Nanobody substitutions against 6-carboxy-5,6,7,8-tetrahydropterin synthase

The target is 6-carboxy-5,6,7,8-tetrahydropterin synthase from Phycisphaerae.

Target sequence: MPHYELTLLAEFSAAHQLRLPDGSMEPLHGHNWQVEACIEGSGLAVSGWLADFTVLQPQLDAIVAELHDRHLNEHPAFAHINPTTEHVARHIAERLSVGIAHGLRVGWVRVWETRRCAASYHP

Starting nanobody, numbered sequentially along the chain: QVQLVESGGGLVQPGGSLRLSCAASGFIYRLLSMGWYRQAPGKQRELVARFPFDGSTRYADSVKGRFTISGDNAKNTVYLQMNSLKPEDTAVYYCNAHEDVRDDPWDFNVYWGQGTQVTVSS

All structures and changes in binding described here are computed, not measured.

The first step combines D54S in the binder's CDR2 with D107T in CDR3, and computed binding stays about level. D54 only grazes target H68, and the serine finds no lasting partner. D107 hydrogen-bonds to target H31, whereas the threonine merely brushes G30, H31 and N32. Neither carboxylate seems essential, although opposing effects could be cancelling. The starting design remains the incumbent.

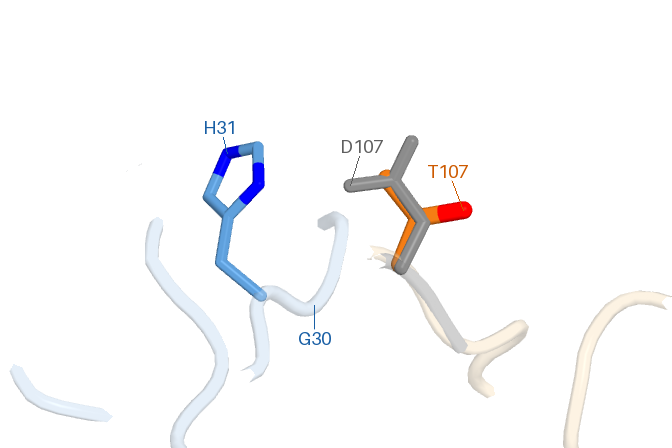
Binder D107T beside target G30 and H31, with the old side chain in gray, the new one in orange and target residues in blue. Here and below, any dashes link polar atoms that lie close in one sampled model; the text goes by what most predictions agree on, which may be fewer bonds.

Next comes H98Y alone, near the base of CDR3, and the modelled interaction gets weaker. The histidine hydrogen-bonds to target H71. A longer tyrosine may be unable to keep that bond, but the variant cannot be placed reliably on the target, so its contacts are unknown. H98 stays.

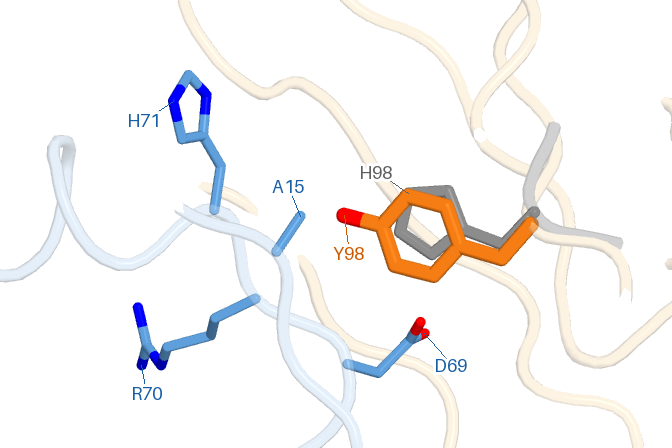
Binder H98Y with target A15, D69, R70 and H71.

Pairing R58Y in CDR2 with N96T in CDR3 is predicted to diminish binding. R58 hydrogen-bonds to the backbone of target H68 and D69 and lies against R70 despite their like charges, while N96 only skims target H71. Losing the arginine's bonds is the likelier cost, but the variant's position is uncertain and the two effects cannot be separated. Neither substitution is kept.

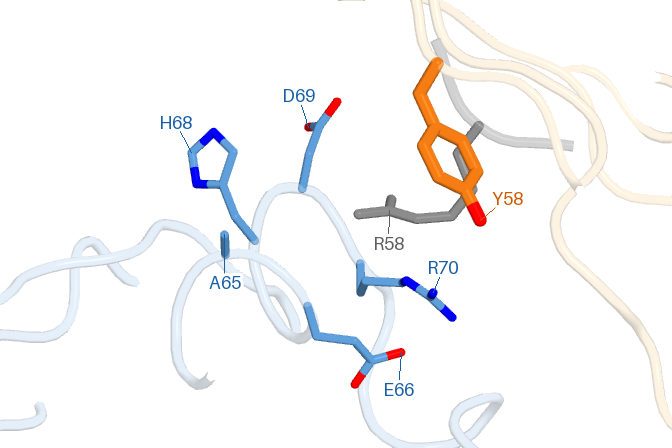
Binder R58Y near target H68, D69 and R70.

With Y29S in CDR1 and D107T in CDR3, computed binding goes up, and this design becomes the incumbent. Position 29 has no persistent contact as either tyrosine or serine. T107 here keeps the hydrogen bond to target H31 and also rests against it, as suits a side chain with both a hydroxyl and a methyl group.

Contacts shift elsewhere too. Binder Y37 leaves target H71 for a hydrogen bond to the D69 backbone, binder Q44 bonds to target R70 and meets P76, and binder S33 loses its bond to D69. Since D107T brought no gain alongside D54S, the benefit may come from Y29S or from the combination.

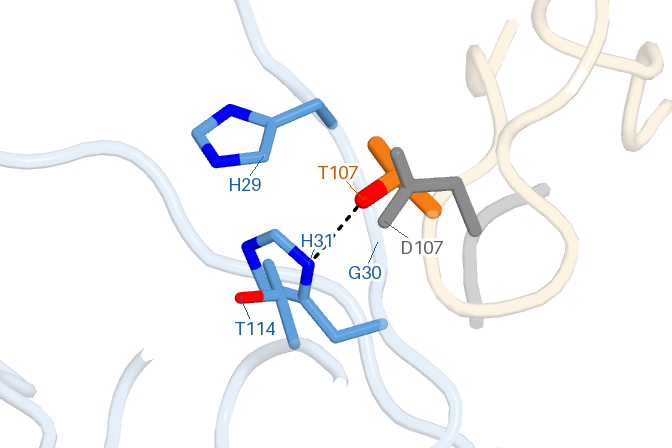
Binder D107T with target H29, G30, H31 and T114.

R58K in CDR2 and V110I in CDR3 together make the modelled interaction much weaker. In the incumbent, R58 hydrogen-bonds to target H68 and forms a salt bridge with D69, while V110 nestles against target A15, L28 and H29. Both substitutions look conservative, yet lysine lacks arginine's broad spread of hydrogen-bond donors, and isoleucine adds bulk where there may be no room. Without a dependable model of the variant complex, either could be responsible. Both are dropped.

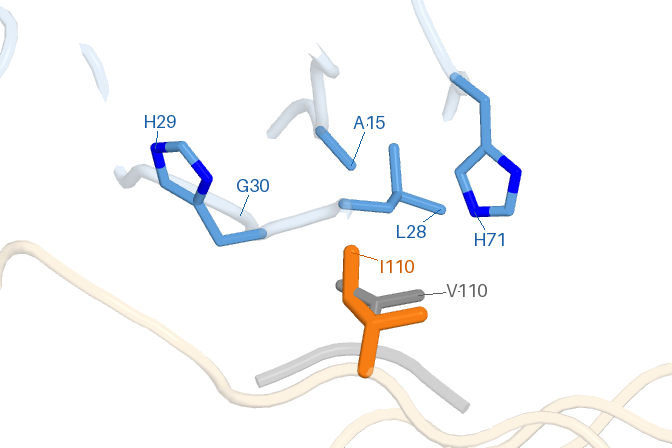
Binder V110I among target A15, L28, H29, G30 and H71.

The next step changes two CDR3 neighbours, W106F and T107H, and computed binding falls sharply. W106 makes a main-chain hydrogen bond with the backbone of target N32 and spreads its indole over target Q34, W112, T114 and R115. T107 holds target H31. Phenylalanine would cover less of that surface, and histidine might crowd H31, though the variant has no trustworthy placement to confirm either idea. The incumbent stands.

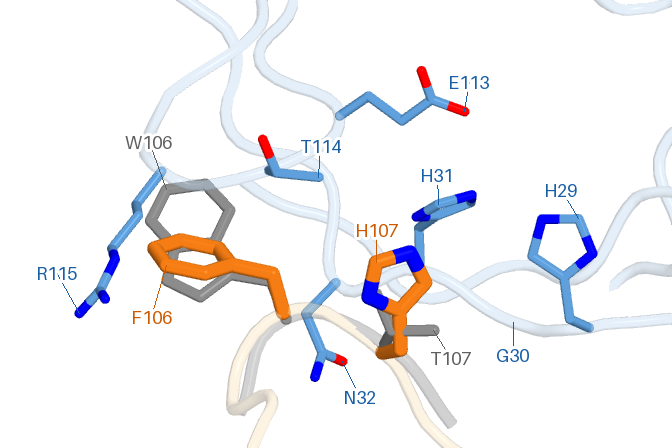
Binder W106F and T107H with target H31, N32, T114 and R115.

H98Y is then tried on the incumbent carrying S29 and T107, and it is predicted to boost binding. In this background H98 has no stable partner, whereas the tyrosine hydrogen-bonds to target D69. Binder L47 loses its contact with D69 along the way. The same substitution was unfavorable in the starting design, where the histidine had a bond to target H71 to lose. Here it plausibly gives an idle position something to do, which shows how much a substitution can depend on its background. Y98 is carried forward.

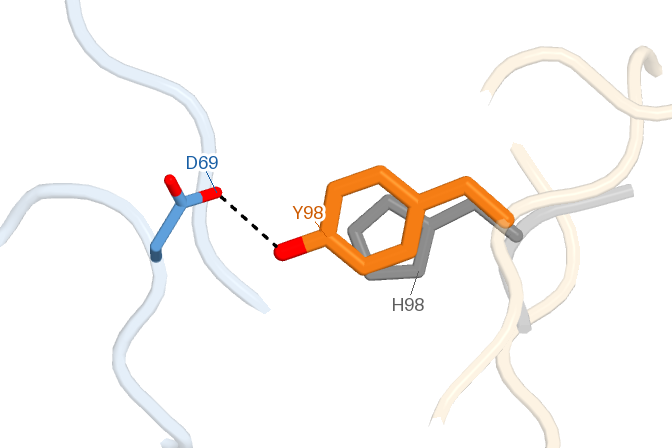
Binder H98Y and target D69.

Introducing P105N and F108S, both in CDR3, weakens the modelled interaction greatly. The backbone of P105 hydrogen-bonds to target N32. F108 lays its ring against target S13, G30, H31 and N32, and pairs its backbone with that of G30. The variant settles into no clear binding mode. Serine could hardly replace the ring's packing, and losing proline may loosen the loop, so both are suspects and neither is retained.

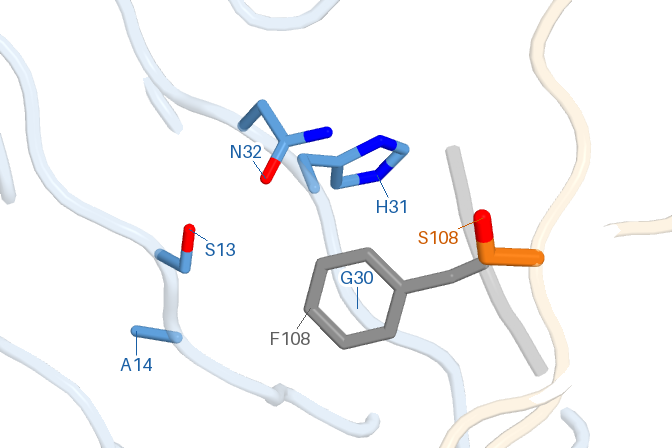
Binder F108S, with the variant laid onto the earlier design's pose, beside target S13, A14, G30, H31 and N32.

R58W in CDR2 with F108Y in CDR3 sends computed binding far down. Tryptophan cannot reproduce the salt bridge from R58 to target D69. Tyrosine preserves the ring at 108 but brings a hydroxyl that must fit somewhere around target S13 and G30. The new contacts cannot be read with confidence, and this pair does not establish whether tyrosine alone would be tolerated. The incumbent is unchanged.

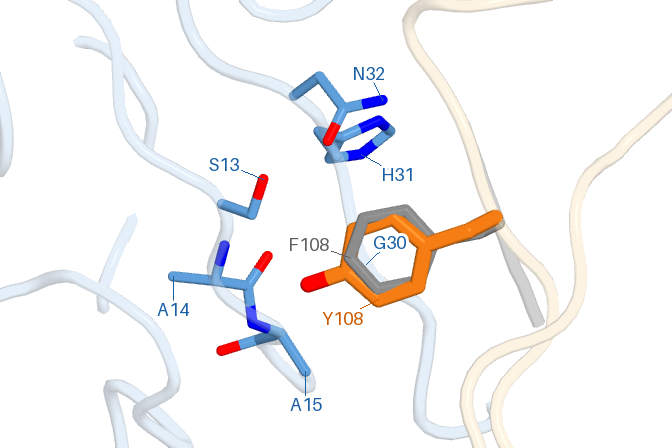
Binder F108Y with target S13, A14, A15, G30, H31 and N32.

The CDR3 pair Y98W and F108K is predicted to diminish binding severely. It removes the tyrosine that bonds to target D69 and puts a flexible, charged chain in place of the ring lying on target G30 and H31. Burying a lysine there would probably be costly, though no reliable arrangement emerges to show it. The pair is discarded.

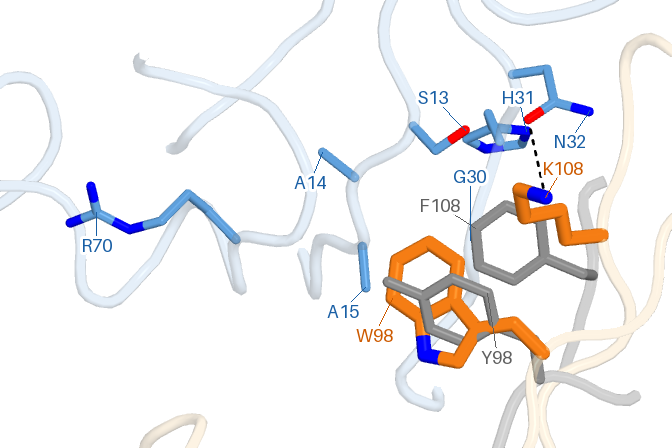
Binder F108K and Y98W with target S13, G30, H31, N32 and R70.

With P52S in CDR2 and R102K in CDR3, the modelled interaction gets stronger. Neither position holds a steady contact with the target in the incumbent or in the variant, so the contacts do not explain the gain. An indirect effect on loop shape is possible. Both substitutions pass into the new incumbent.

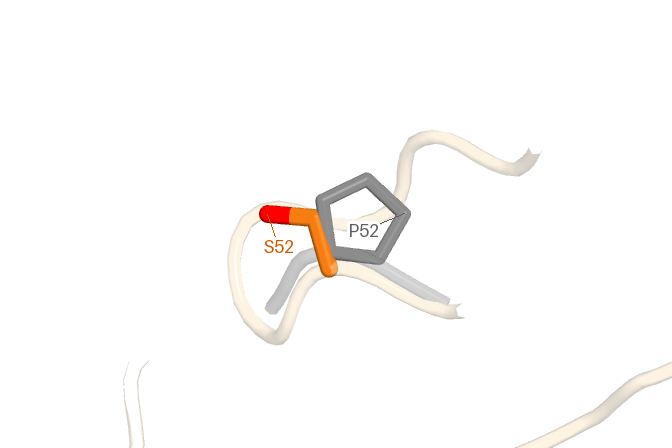
Binder P52S, with no target residue close enough to be drawn.

Computed binding drops steeply when R50S in CDR2 is combined with P105G in CDR3. R50 forms a salt bridge with target D69, for which serine has neither the charge nor the reach. Glycine could in principle keep the backbone bond that P105 makes to target N32, but it would leave the loop much more flexible. The variant's position on the target is unresolved, and the incumbent is retained.

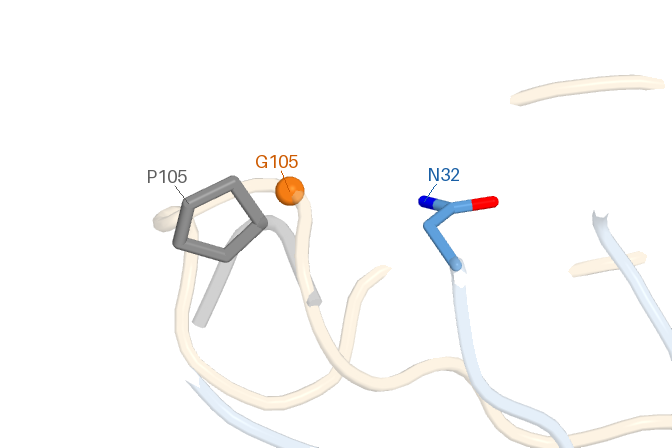
Binder P105G next to target N32.

Y98F and P105K, both in CDR3, leave the modelled interaction far weaker and are not adopted. Phenylalanine lacks the hydroxyl with which Y98 presumably bonds to target D69, and lysine removes proline's restraint on the backbone that meets target N32. No convincing complex is obtained. Each replacement of P105 has come with another potentially damaging substitution, so the proline's own importance remains an inference.

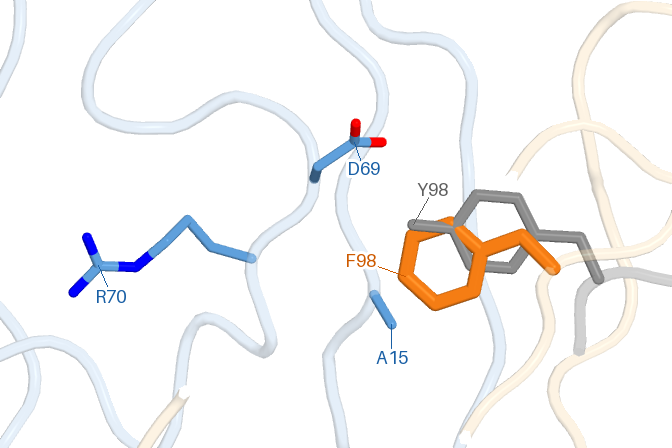
Binder Y98F with target A15, D69 and R70.

R50H, a single substitution in CDR2, is predicted to diminish binding greatly. Histidine is shorter than arginine and mostly uncharged at neutral pH, making it a poor stand-in for the salt bridge to target D69. The variant cannot be positioned with any certainty, but here the loss belongs to one position. It also suggests that R50S could account for much of the earlier fall seen with P105G. R50 stays.

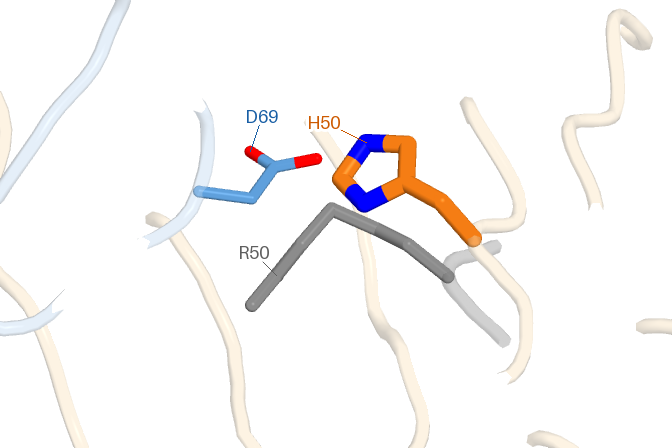
Binder R50H and target D69.

The following step pairs R58N in CDR2 with F108H in CDR3, and computed binding goes down a long way. Asparagine gives up the charge that R58 offers target D69. Histidine keeps a flat ring at 108, but a smaller and more polar one that may suit the surface around target G30 and H31 less well. These are chemical expectations, since the variant's geometry is uncertain. The incumbent holds.

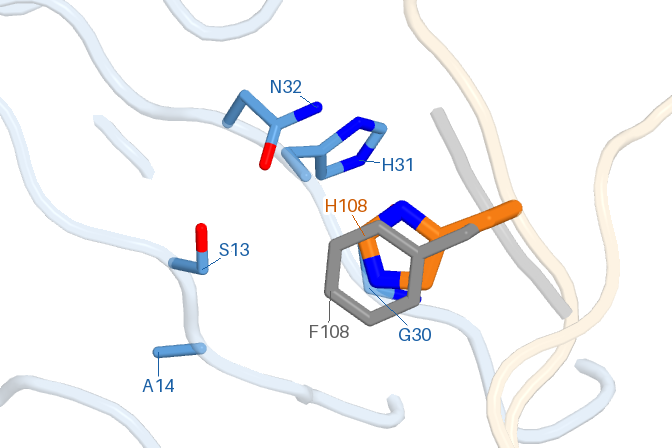
Binder F108H, with the variant superposed on the earlier design's pose, near target S13, A14, G30, H31 and N32.

At the same positions, R58Y and F108L make the modelled interaction much weaker. Tyrosine cannot form the salt bridge to target D69, and leucine, though hydrophobic, has no flat face to lay on target G30 and H31. Again there is no well-defined complex, and the pair is set aside. Every variant lacking R58 has fared worse, although none changes that residue alone.

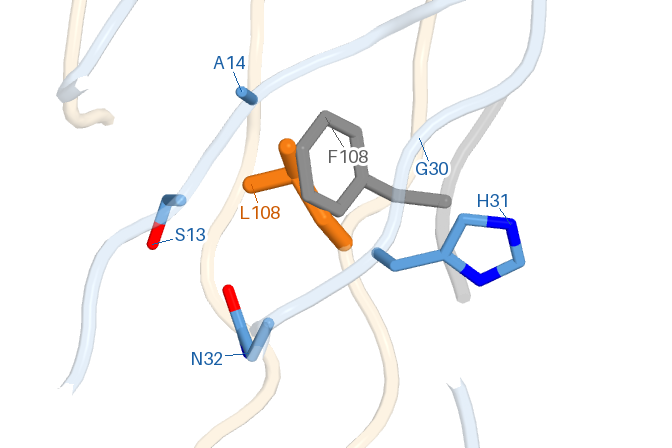
Binder F108L with target S13, A14, G30, H31 and N32.

Y98R, together with the reversion K102R in the same CDR3 loop, lowers computed binding. R98 replaces the tyrosine's hydrogen bond to target D69 with a salt bridge and adds a hydrogen bond to target S13, while binder R58 gains packing against D69. Position 102 has no lasting contact either way. The contacts look richer and so do not account for the loss. Another arginine near binder R50 and R58 may concentrate too much positive charge, or the reversion may undo an earlier benefit. Y98 and K102 are kept.

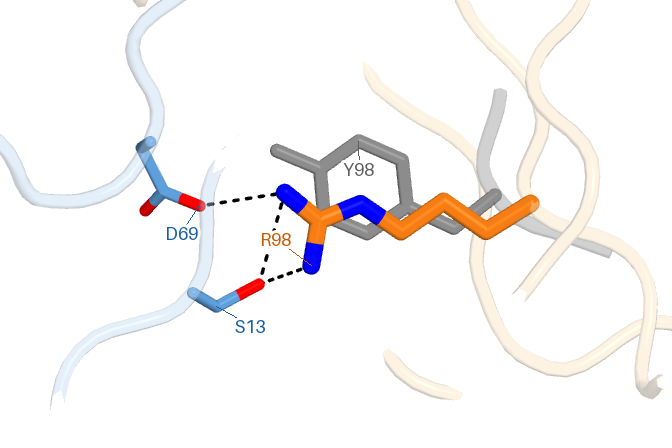
Binder Y98R with target S13 and D69.

Combining Y98R with F108W in CDR3 is predicted to diminish binding. R98 again forms a salt bridge with target D69. W108 keeps the backbone bond to target G30 and the packing on S13, G30 and H31, but touches A14 in place of N32, and binder V110 loses contact with target A15. The site apparently accommodates a larger aromatic ring, perhaps at its neighbour's expense. Since both variants with R98 lose ground, the tryptophan cannot be singled out. Neither substitution is taken up.

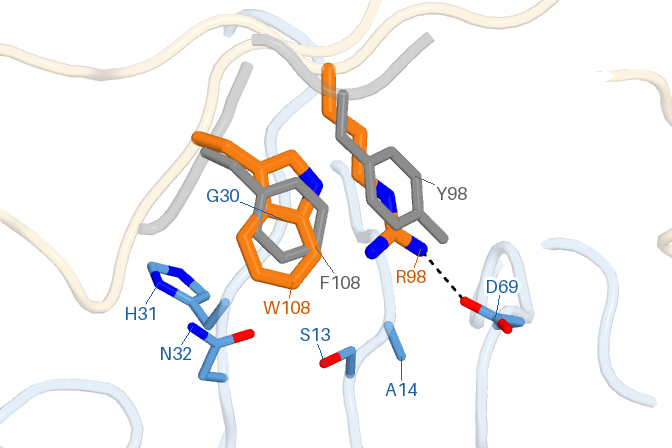
Binder F108W and Y98R with target S13, A14, G30, H31, N32 and D69.

The best design overall carries Y29S, P52S, H98Y, R102K and D107T. Its predicted binding is far stronger than that of the starting nanobody, and its interface is modelled with confidence.

Final sequence: QVQLVESGGGLVQPGGSLRLSCAASGFISRLLSMGWYRQAPGKQRELVARFSFDGSTRYADSVKGRFTISGDNAKNTVYLQMNSLKPEDTAVYYCNAYEDVKDDPWTFNVYWGQGTQVTVSS

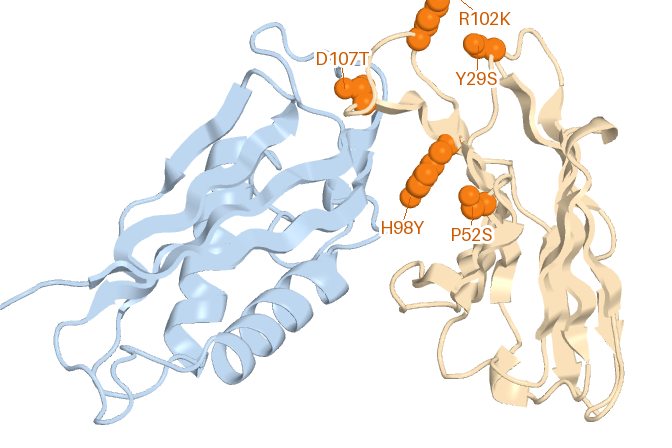
The whole final complex, with the target in pale blue, the binder in pale orange and the side chains that differ from the start as orange spheres.

The predictions favor a binder that engages two regions of this target. One centres on target D69, which takes salt bridges from binder R50 and R58, a hydrogen bond from Y98 and a bond to its backbone from Y37. Arginine is preferred at 50, where a single substitution supports it, and probably at 58. At 98 the preference is for tyrosine, a neutral hydrogen-bond donor, though its advantage appears only once S29 and T107 are present. The binder's framework extends this patch, with Q44 meeting target R70 and P76, and R45 forming a salt bridge with target E74.

The other region is the target stretch from L28 to Q34 and its neighbours, which CDR3 grips through backbone hydrogen bonds and close packing. Here the models favor proline at binder position 105, a broad tryptophan ring at 106, a small threonine at 107, phenylalanine at 108 and a compact valine at 110. Binder S29, S52 and K102 are worth keeping because they arrive with predicted gains, despite making no steady contact. The changes to avoid, judged mostly from paired substitutions, are replacing the arginines that face target D69, adding another at 98, removing the proline, and altering the size or polarity of the CDR3 packing residues, even when the exchange looks conservative.